# Minibinder design review: CbiX from Motilimonas

The target is the cobalamin biosynthesis protein CbiX from Motilimonas.

Target sequence: MKALLIAAHGSRNALANEELVNMTRAMVDESMLSQYDEVKAAFLELAQPSIEIAIAELIANGCHELVVLPYFLNSGVHVKKDIPGIIEKVETAYPELNIRLLTHIGASSEMKRLISDTAR

Starting minibinder sequence: SRRRRLLREIADMAERNVNIQAVATAALSWLGAKPERLGDGSTFEVVFEADGRRFRAIIEVDLDDPWKGPVAKSLERIN

This is the structural model for those sequences.
């Protein structure tokens, strides 16, 4: 089973967290992520599921291949340290699991175009 | 702290008996719980502590599928 984990910081504002969850669900329903058998949003802080619990759920469901996308605009301490630290612990605990940590979404080569198009 | 919040999340899920497969996986992977074999089959006991609460999970290991995680059969608080 191949899974995508969209990892965000989390917010005390529950509506903000639900926006990400709803967008993720909509992309799955629209078959925009069909190369993945499972797609989950998870949070570093202030919301559930935590990144660790979401990974535990995916492993429990038979995940062999996990792709992690940090849903961050900038490469702060969470992108540079916290998320890689969690991934390292998972790799140590499950050496048979194939994990790929992607560059955070804000570093995408498409970000400049998205800003230009949105601000038009 | 972040670890304290994770332990509380695990304990709350365990107490409510919600998603006990994920709870058992988290106990084995994040809490370092060591399974103890029950009898000579494929059934194991996992005892773990999270957020000052102690739990016992009974798990079944699928010996025919090494990629399938353990199947949690029961989970109960023991303190």
């Amino acid at each position: 089973m191949k899974a995508l984990l969209i990892a965000a910081h989390g917010s005390r504002n529950a509506l903000a967290n639900e926006e990400l969850v709803n967008m993720t669900r909509a992309m799955v329903d629209e078959s925009m992520l069909s190369q993945y058998d499972e797609v989950k949003a998870a949070f570093l802080e202030l919301a559930q599921p935590s990144i660790e619990i979401a990974i535990a759920e995916l492993i429990a469901n038979g995940c062999h291949e996990l792709v992690v996308l940090p849903y961050f605009l900038n490469s702060g301490v969470h992108v540079k340290k916290d998320i890689p630290g969690i991934i390292e612990k998972v790799e140590t605990a499950y050496p048979e699991l194939n994990i790929r940590l992607l560059t955070h979404i804000g570093a995408s080569s498409e970000m400049k175009r998205l800003i230009s198009d949105t601000a038009r | 702290s972040r670890r304290r919040r994770l332990l509380r999340e695990i304990a709350d899920m365990a107490e409510r008996n919600v998603n006990i497969q994920a709870v058992a996986t988290a106990a084995l992977s994040w809490l370092g719980a060591k399974p103890e074999r029950l009898g000579d089959g494929s059934t194991f006991e996992v005892v773990f502590e999270a957020d000052g609460r102690r739990f016992r999970a009974i798990i079944e290991v699928d010996l025919d599928d090494p990629w399938k995680g353990p199947v949690a059969k029961s989970l109960e608080r023991i303190n």

All structures and binding outcomes here are computed from predictions of the interface, not measured.

## The two binder helices and the surface around target I53

The verdict on A26->V is reduced predicted binding. In the starting design, A26 on binder helix 2 only grazes target I53 and A56. With valine, the binder cannot be placed reliably, so there are no new contacts to read. A branched side chain may be too bulky for this spot.

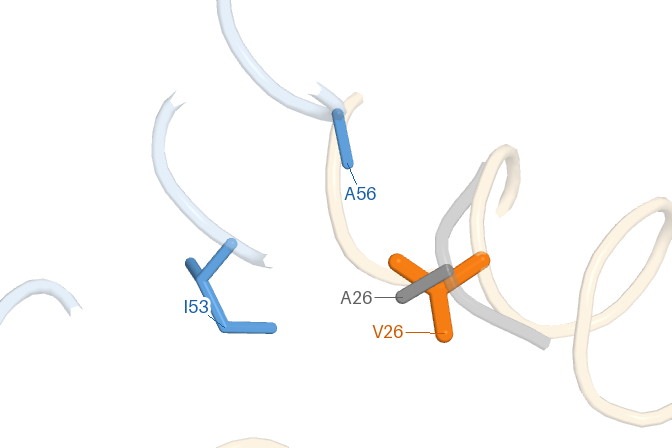
A26->V beside target I53 and A56, with the old side chain in gray, the new one in orange and target residues in blue. Only one of the repeated predictions is pictured each time, with dashes for its possible hydrogen bonds; only those that persist from model to model count as bonds in the text.

With R5->E, the binder is expected to bind about as well as before. On helix 1, R5 forms a salt bridge with target E45, whereas glutamate hydrogen-bonds to the backbone of target L46. Binder T25 and W30 also gain packing on target Y94 and I86, respectively. These gains plausibly offset the lost bridge, and R5 stays.

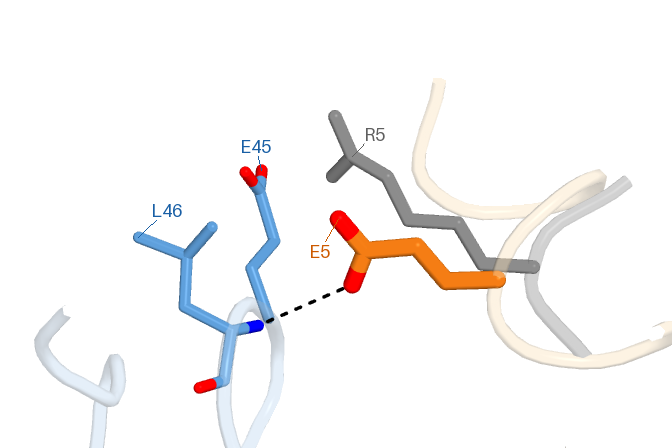
R5->E with target E45 and L46.

In the modelled complex, E9->D is an affinity-reducing change. E9 on helix 1 lies against target Q48 and I53 and hydrogen-bonds to target S50, including its backbone. The aspartate variant has no dependable pose. Since it keeps the charge but is one methylene shorter, reach appears to matter.

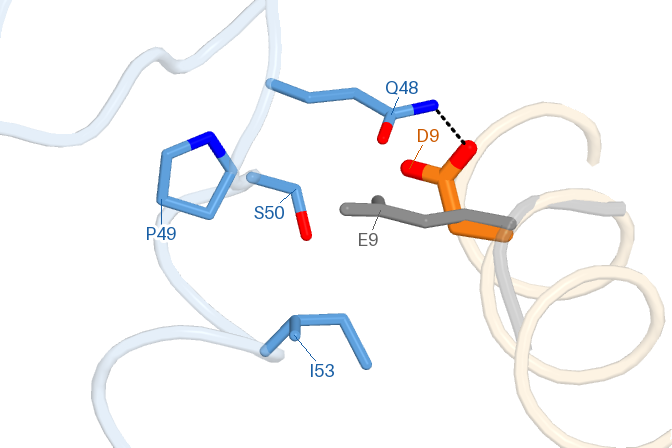
E9->D with target Q48, P49, S50 and I53.

Introduce A22->S + S29->N and the result is a decline in predicted binding. On helix 2, A22 rests against target E57 and S29 against target Y94. The substitutions put larger polar groups at both contacts, but the variant's placement is uncertain and neither can be blamed individually.

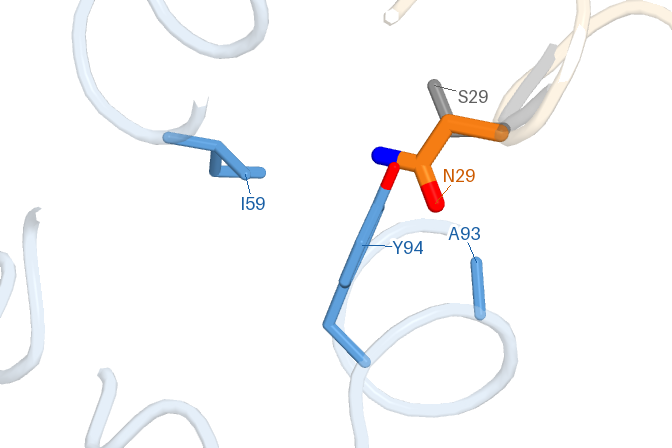
S29->N, overlaid on the earlier design's pose, with target I59, A93 and Y94.

The E9->A variant loses predicted affinity. Alanine removes both the carboxylate that bonds to target S50 and most of the chain that lies along target Q48 and I53. No clear binding pose emerges, which is consistent with glutamate helping to position helix 1.

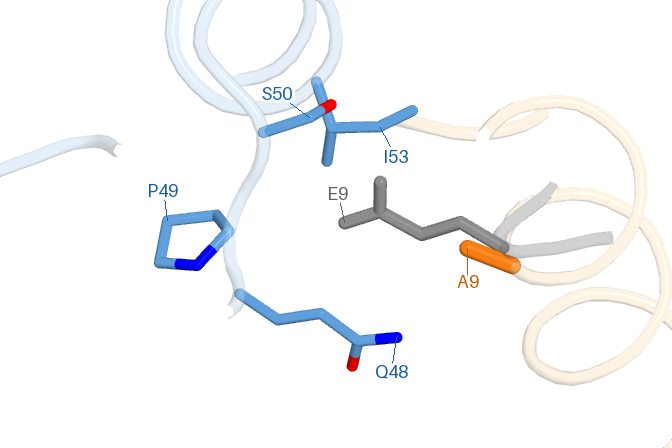
E9->A, overlaid on the earlier design's pose, with target Q48, P49, S50 and I53.

Taken alone, Q21->D is predicted to bind far more tightly than the running best, which so far is the starting design. Both side chains at this helix 2 position merely brush target A60, so the local contacts do not explain the gain. Elsewhere, binder R2 trades its hydrogen bond to the backbone of target L44 for a salt bridge with target D82. Binder A22 gains packing on target A56, and binder T25 on target Y94, perhaps reflecting a subtle reseating. D21 is carried forward.

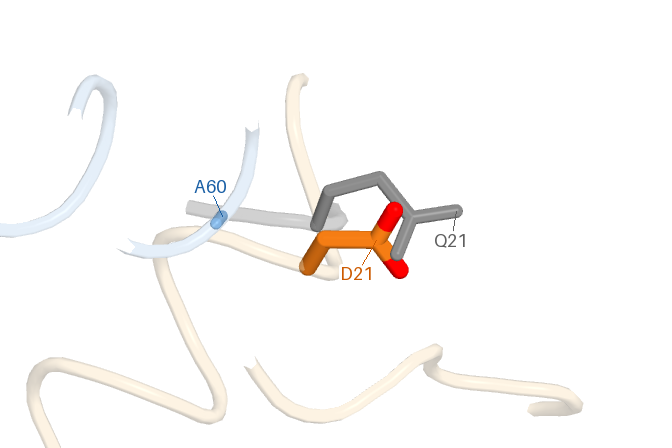
Q21->D beside target A60.

## Helix 2 and the patch around target V90

The computed verdict on W30->F is essentially unchanged binding. W30 on helix 2 hydrogen-bonds to the backbone of target E52 and contacts target E52, I55, I86, K89 and V90. Phenylalanine gives up the hydrogen bond and I55 but keeps the rest, suggesting that a smaller aromatic ring is enough. The running best keeps W30.

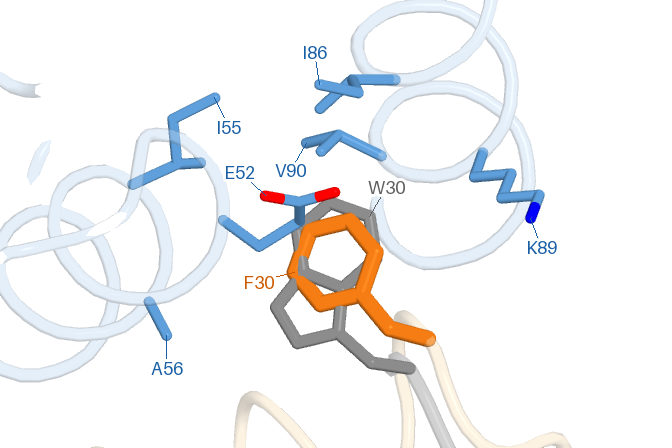
W30->F among target E52, I55, A56, I86, K89 and V90.

With S29->I + W30->F, the binder is expected to bind far better. Where S29 meets only target Y94, isoleucine reaches target K89, V90, A93 and Y94, while F30 sits against target E52, I86, K89 and V90. Because W30->F alone is neutral, the gain probably comes from isoleucine covering this largely nonpolar patch, although the two may cooperate. Both substitutions join D21 in the running best.

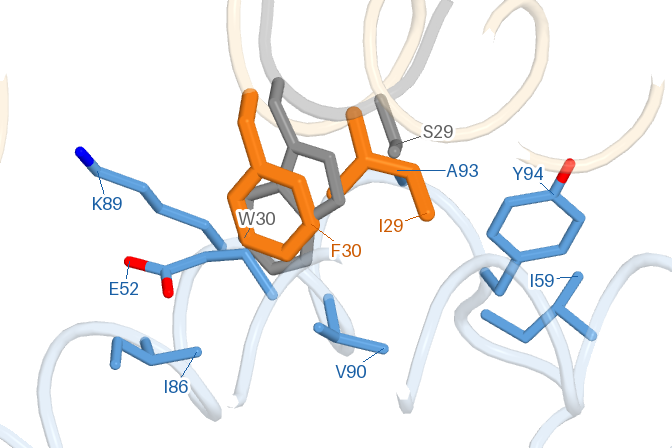
S29->I + W30->F with target E52, I59, I86, K89, V90, A93 and Y94.

For the modelled complex, F30->S is a strongly affinity-reducing change. Serine makes no consistent contact in place of the ring's packing on target E52, I86, K89 and V90. The binder also shifts, and its I10 loses contact with target I53. The aromatic ring therefore seems to hold the wider pose as well as fill its own site.

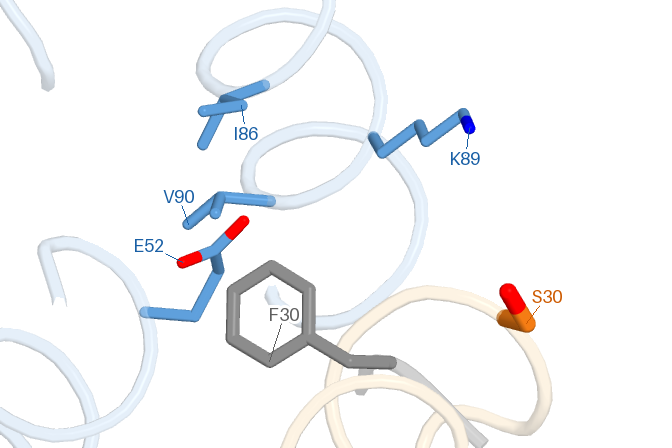
F30->S with target E52, I86, K89 and V90.

## Helix 1 and the target loop from L44 to S50

Introduce R2->M and there is no real shift in predicted binding. In the running best, R2 on helix 1 lies against target L44 and E45 and forms a salt bridge with target E52. Methionine loses the bridge, keeps the packing and also touches target D82. The charge appears dispensable, but the variant is not adopted.

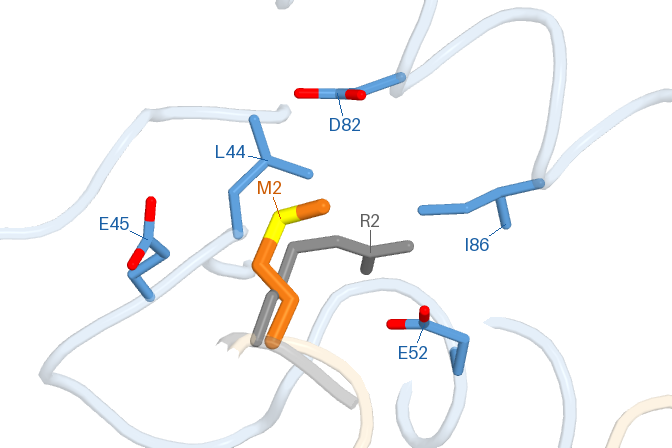
R2->M with target L44, E45, E52, D82 and I86.

The E9->I variant of the binder loses computed affinity. Glutamate packs against target Q48, S50 and I53 and hydrogen-bonds to S50, whereas isoleucine only skims these residues. New packing of binder L6 on target I53 and binder W67 on target E96 apparently fails to make up for the missing polar anchor.

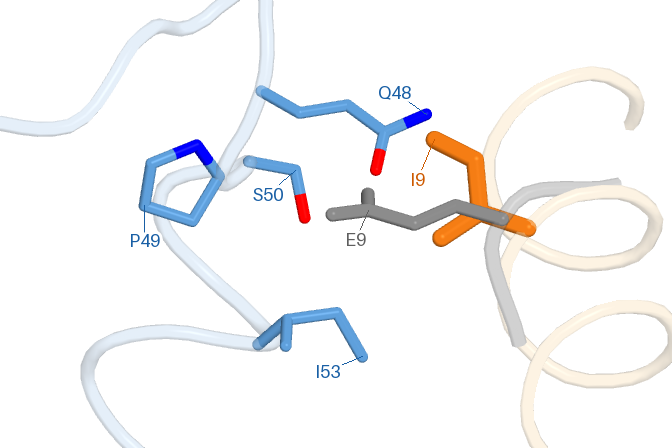
E9->I with target Q48, P49, S50 and I53.

## The binder loops and their neighbouring helices

Taken as a pair, R5->I + N19->E is predicted to bind far less tightly than the running best. Isoleucine cannot keep R5's salt bridge to target E45, and the loop residue N19, which hydrogen-bonds to target E57, becomes an acid. The variant has no trustworthy pose. Repulsion from E57 is a reasonable suspect, since R5->E loses the same bridge without harm, but this variant does not separate the two substitutions.

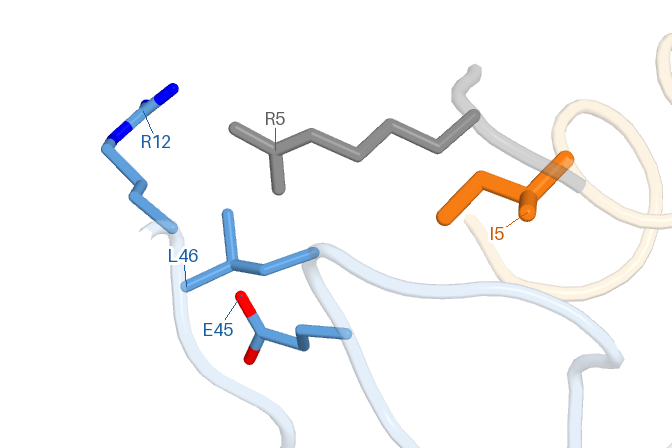
R5->I, overlaid on the earlier design's pose, with target R12, E45 and L46.

The verdict on R2->I + W67->S is little change in predicted binding. Like methionine, isoleucine at binder position 2 stays against target L44 and E45 without the bridge to target E52. In a binder loop, W67 leans on target H64, while serine makes only glancing contact with target C63 and Y94. Neither original side chain looks essential, and the running best stands.

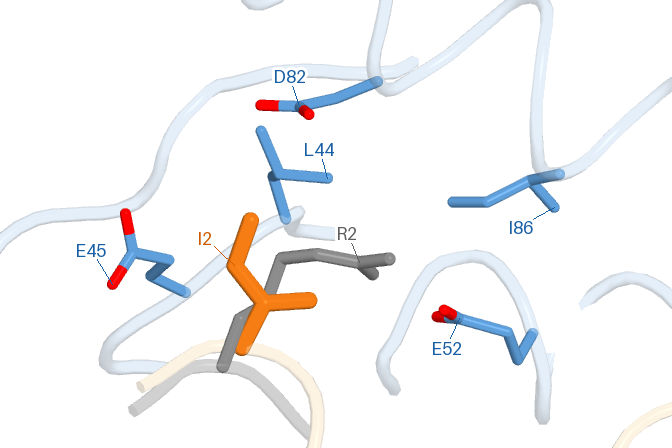
R2->I with target L44, E45, E52, D82 and I86.

With A22->H + I29->R, the binder is expected to bind far worse. Binder A22 sits against target A56 and E57, and binder I29 covers target K89, V90, A93 and Y94. The variant cannot be docked with confidence. Histidine may fit poorly, or arginine may bring an unwelcome charge to a nonpolar patch beside a lysine. Either or both could be responsible.

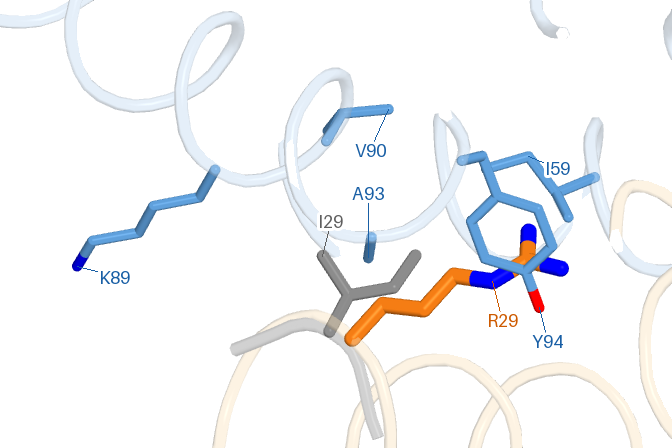
I29->R, overlaid on the earlier design's pose, with target I59, K89, V90, A93 and Y94.

In the computed complex, E9->Y + G69->M reduces affinity. Tyrosine retains packing on target Q48 and I53 but loses the hydrogen bonds to target S50. In the binder loop, G69 scarcely reaches target I59 and A60, while methionine lies against target I59 and Y94. The other position 9 variants point to the lost bonds as the likely cost, though methionine's own effect is unknown.

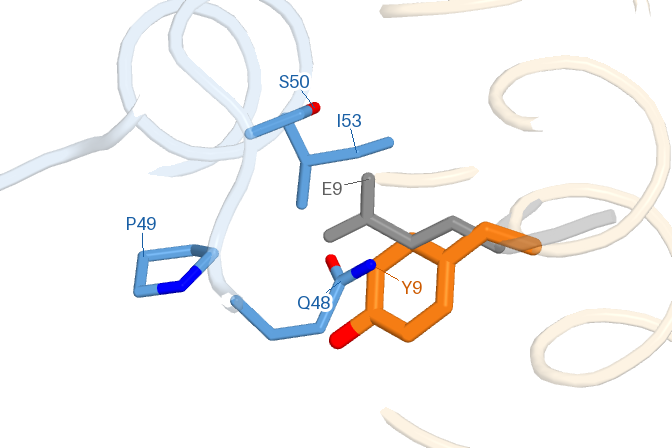
E9->Y with target Q48, P49, S50 and I53.

Introduce A22->I + W67->S and predicted binding stays about level. Isoleucine contacts target A56 and E57 just as alanine does, although binder N19 loses its hydrogen bond to E57. Serine replaces W67's packing on target H64 with faint contact to target C63 and H64. Binder position 22 apparently has room for a larger aliphatic group, but neither substitution is kept.

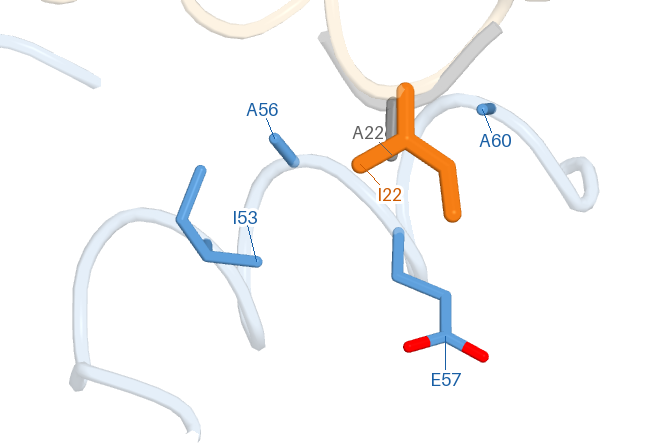
A22->I with target I53, A56, E57 and A60.

The N19->H variant loses a great deal of predicted affinity. It replaces the loop amide that hydrogen-bonds to target E57, and the binder's placement becomes unreliable. The previous variant loses that bond at no evident cost, so the bond alone is an unlikely explanation. The bulkier ring may crowd the interface or disturb the loop leading into helix 2.

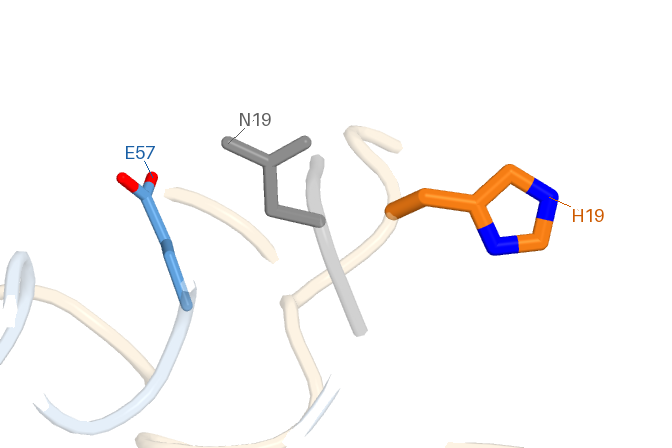
N19->H, overlaid on the earlier design's pose, with target E57.

On its own, G69->P is predicted to bind more tightly than the running best. Proline turns glycine's marginal contact with target I59 and A60 into packing, and nearby binder W67 moves from target H64 to target P95 and E96. The ring offers nonpolar surface to two nonpolar residues and may also stiffen the loop in a useful shape. P69 is carried forward.

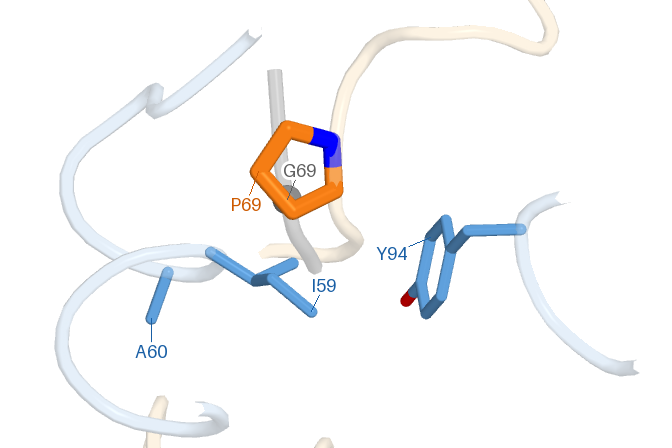
G69->P with target I59, A60 and Y94.

The verdict on E9->H is weaker modelled binding. Histidine keeps contact with target Q48 and I53 and adds a hydrogen bond to Q48, but loses glutamate's packing and hydrogen bonds with target S50. A polar contact elsewhere on this target loop does not seem to replace them, so E9 stays.

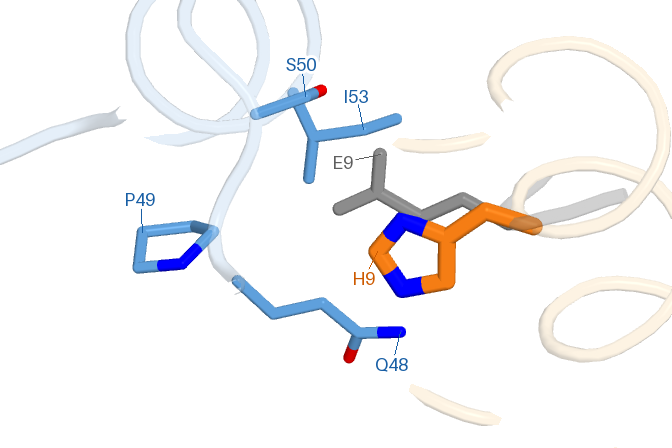
E9->H with target Q48, P49, S50 and I53.

## The interface as a whole

The best design overall carries Q21->D + S29->I + W30->F + G69->P. It is predicted to bind far better than the starting design, and its interface is modelled with confidence.

Final sequence: SRRRRLLREIADMAERNVNIDAVATAALIFLGAKPERLGDGSTFEVVFEADGRRFRAIIEVDLDDPWKPPVAKSLERIN

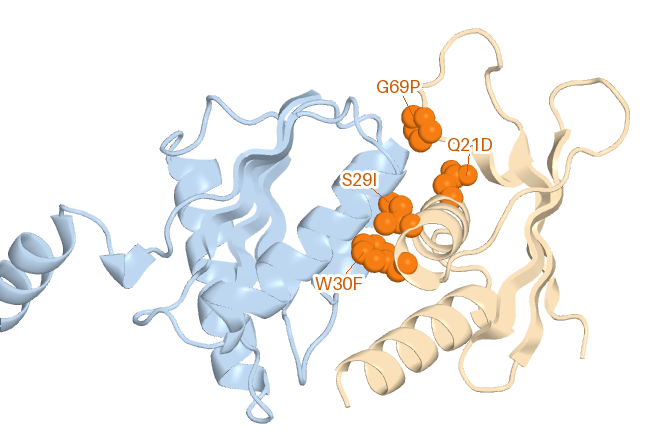
The whole final complex, with the target in pale blue, the binder in pale orange and side chains that differ from the start as orange spheres.

On binder helix 2, the predictions favor nonpolar cover for the target surface formed by I86, K89, V90, A93 and Y94. That means isoleucine at position 29 and an aromatic ring at 30, where phenylalanine and tryptophan perform alike when compared directly. They also favor aspartate at 21, for reasons the contacts leave unclear, and proline at loop position 69 against target I59 and A60.

On helix 1, they favor glutamate at position 9, which appears to have both the reach and the chemistry to bond to target S50. Binder I10 and M13 pack beside it on target I53, though neither is varied here. Asparagine is worth keeping at binder position 19, facing target E57. Binder positions 2, 5, 22 and 67 each tolerate at least one replacement, without a predicted gain.

The predictions argue against replacing binder E9, and against valine at 26, serine at 30 or histidine at 19. Serine or histidine at 22, asparagine or arginine at 29, isoleucine at 5 and glutamate at 19 also deserve caution, although each appears only as half of an unfavorable pair.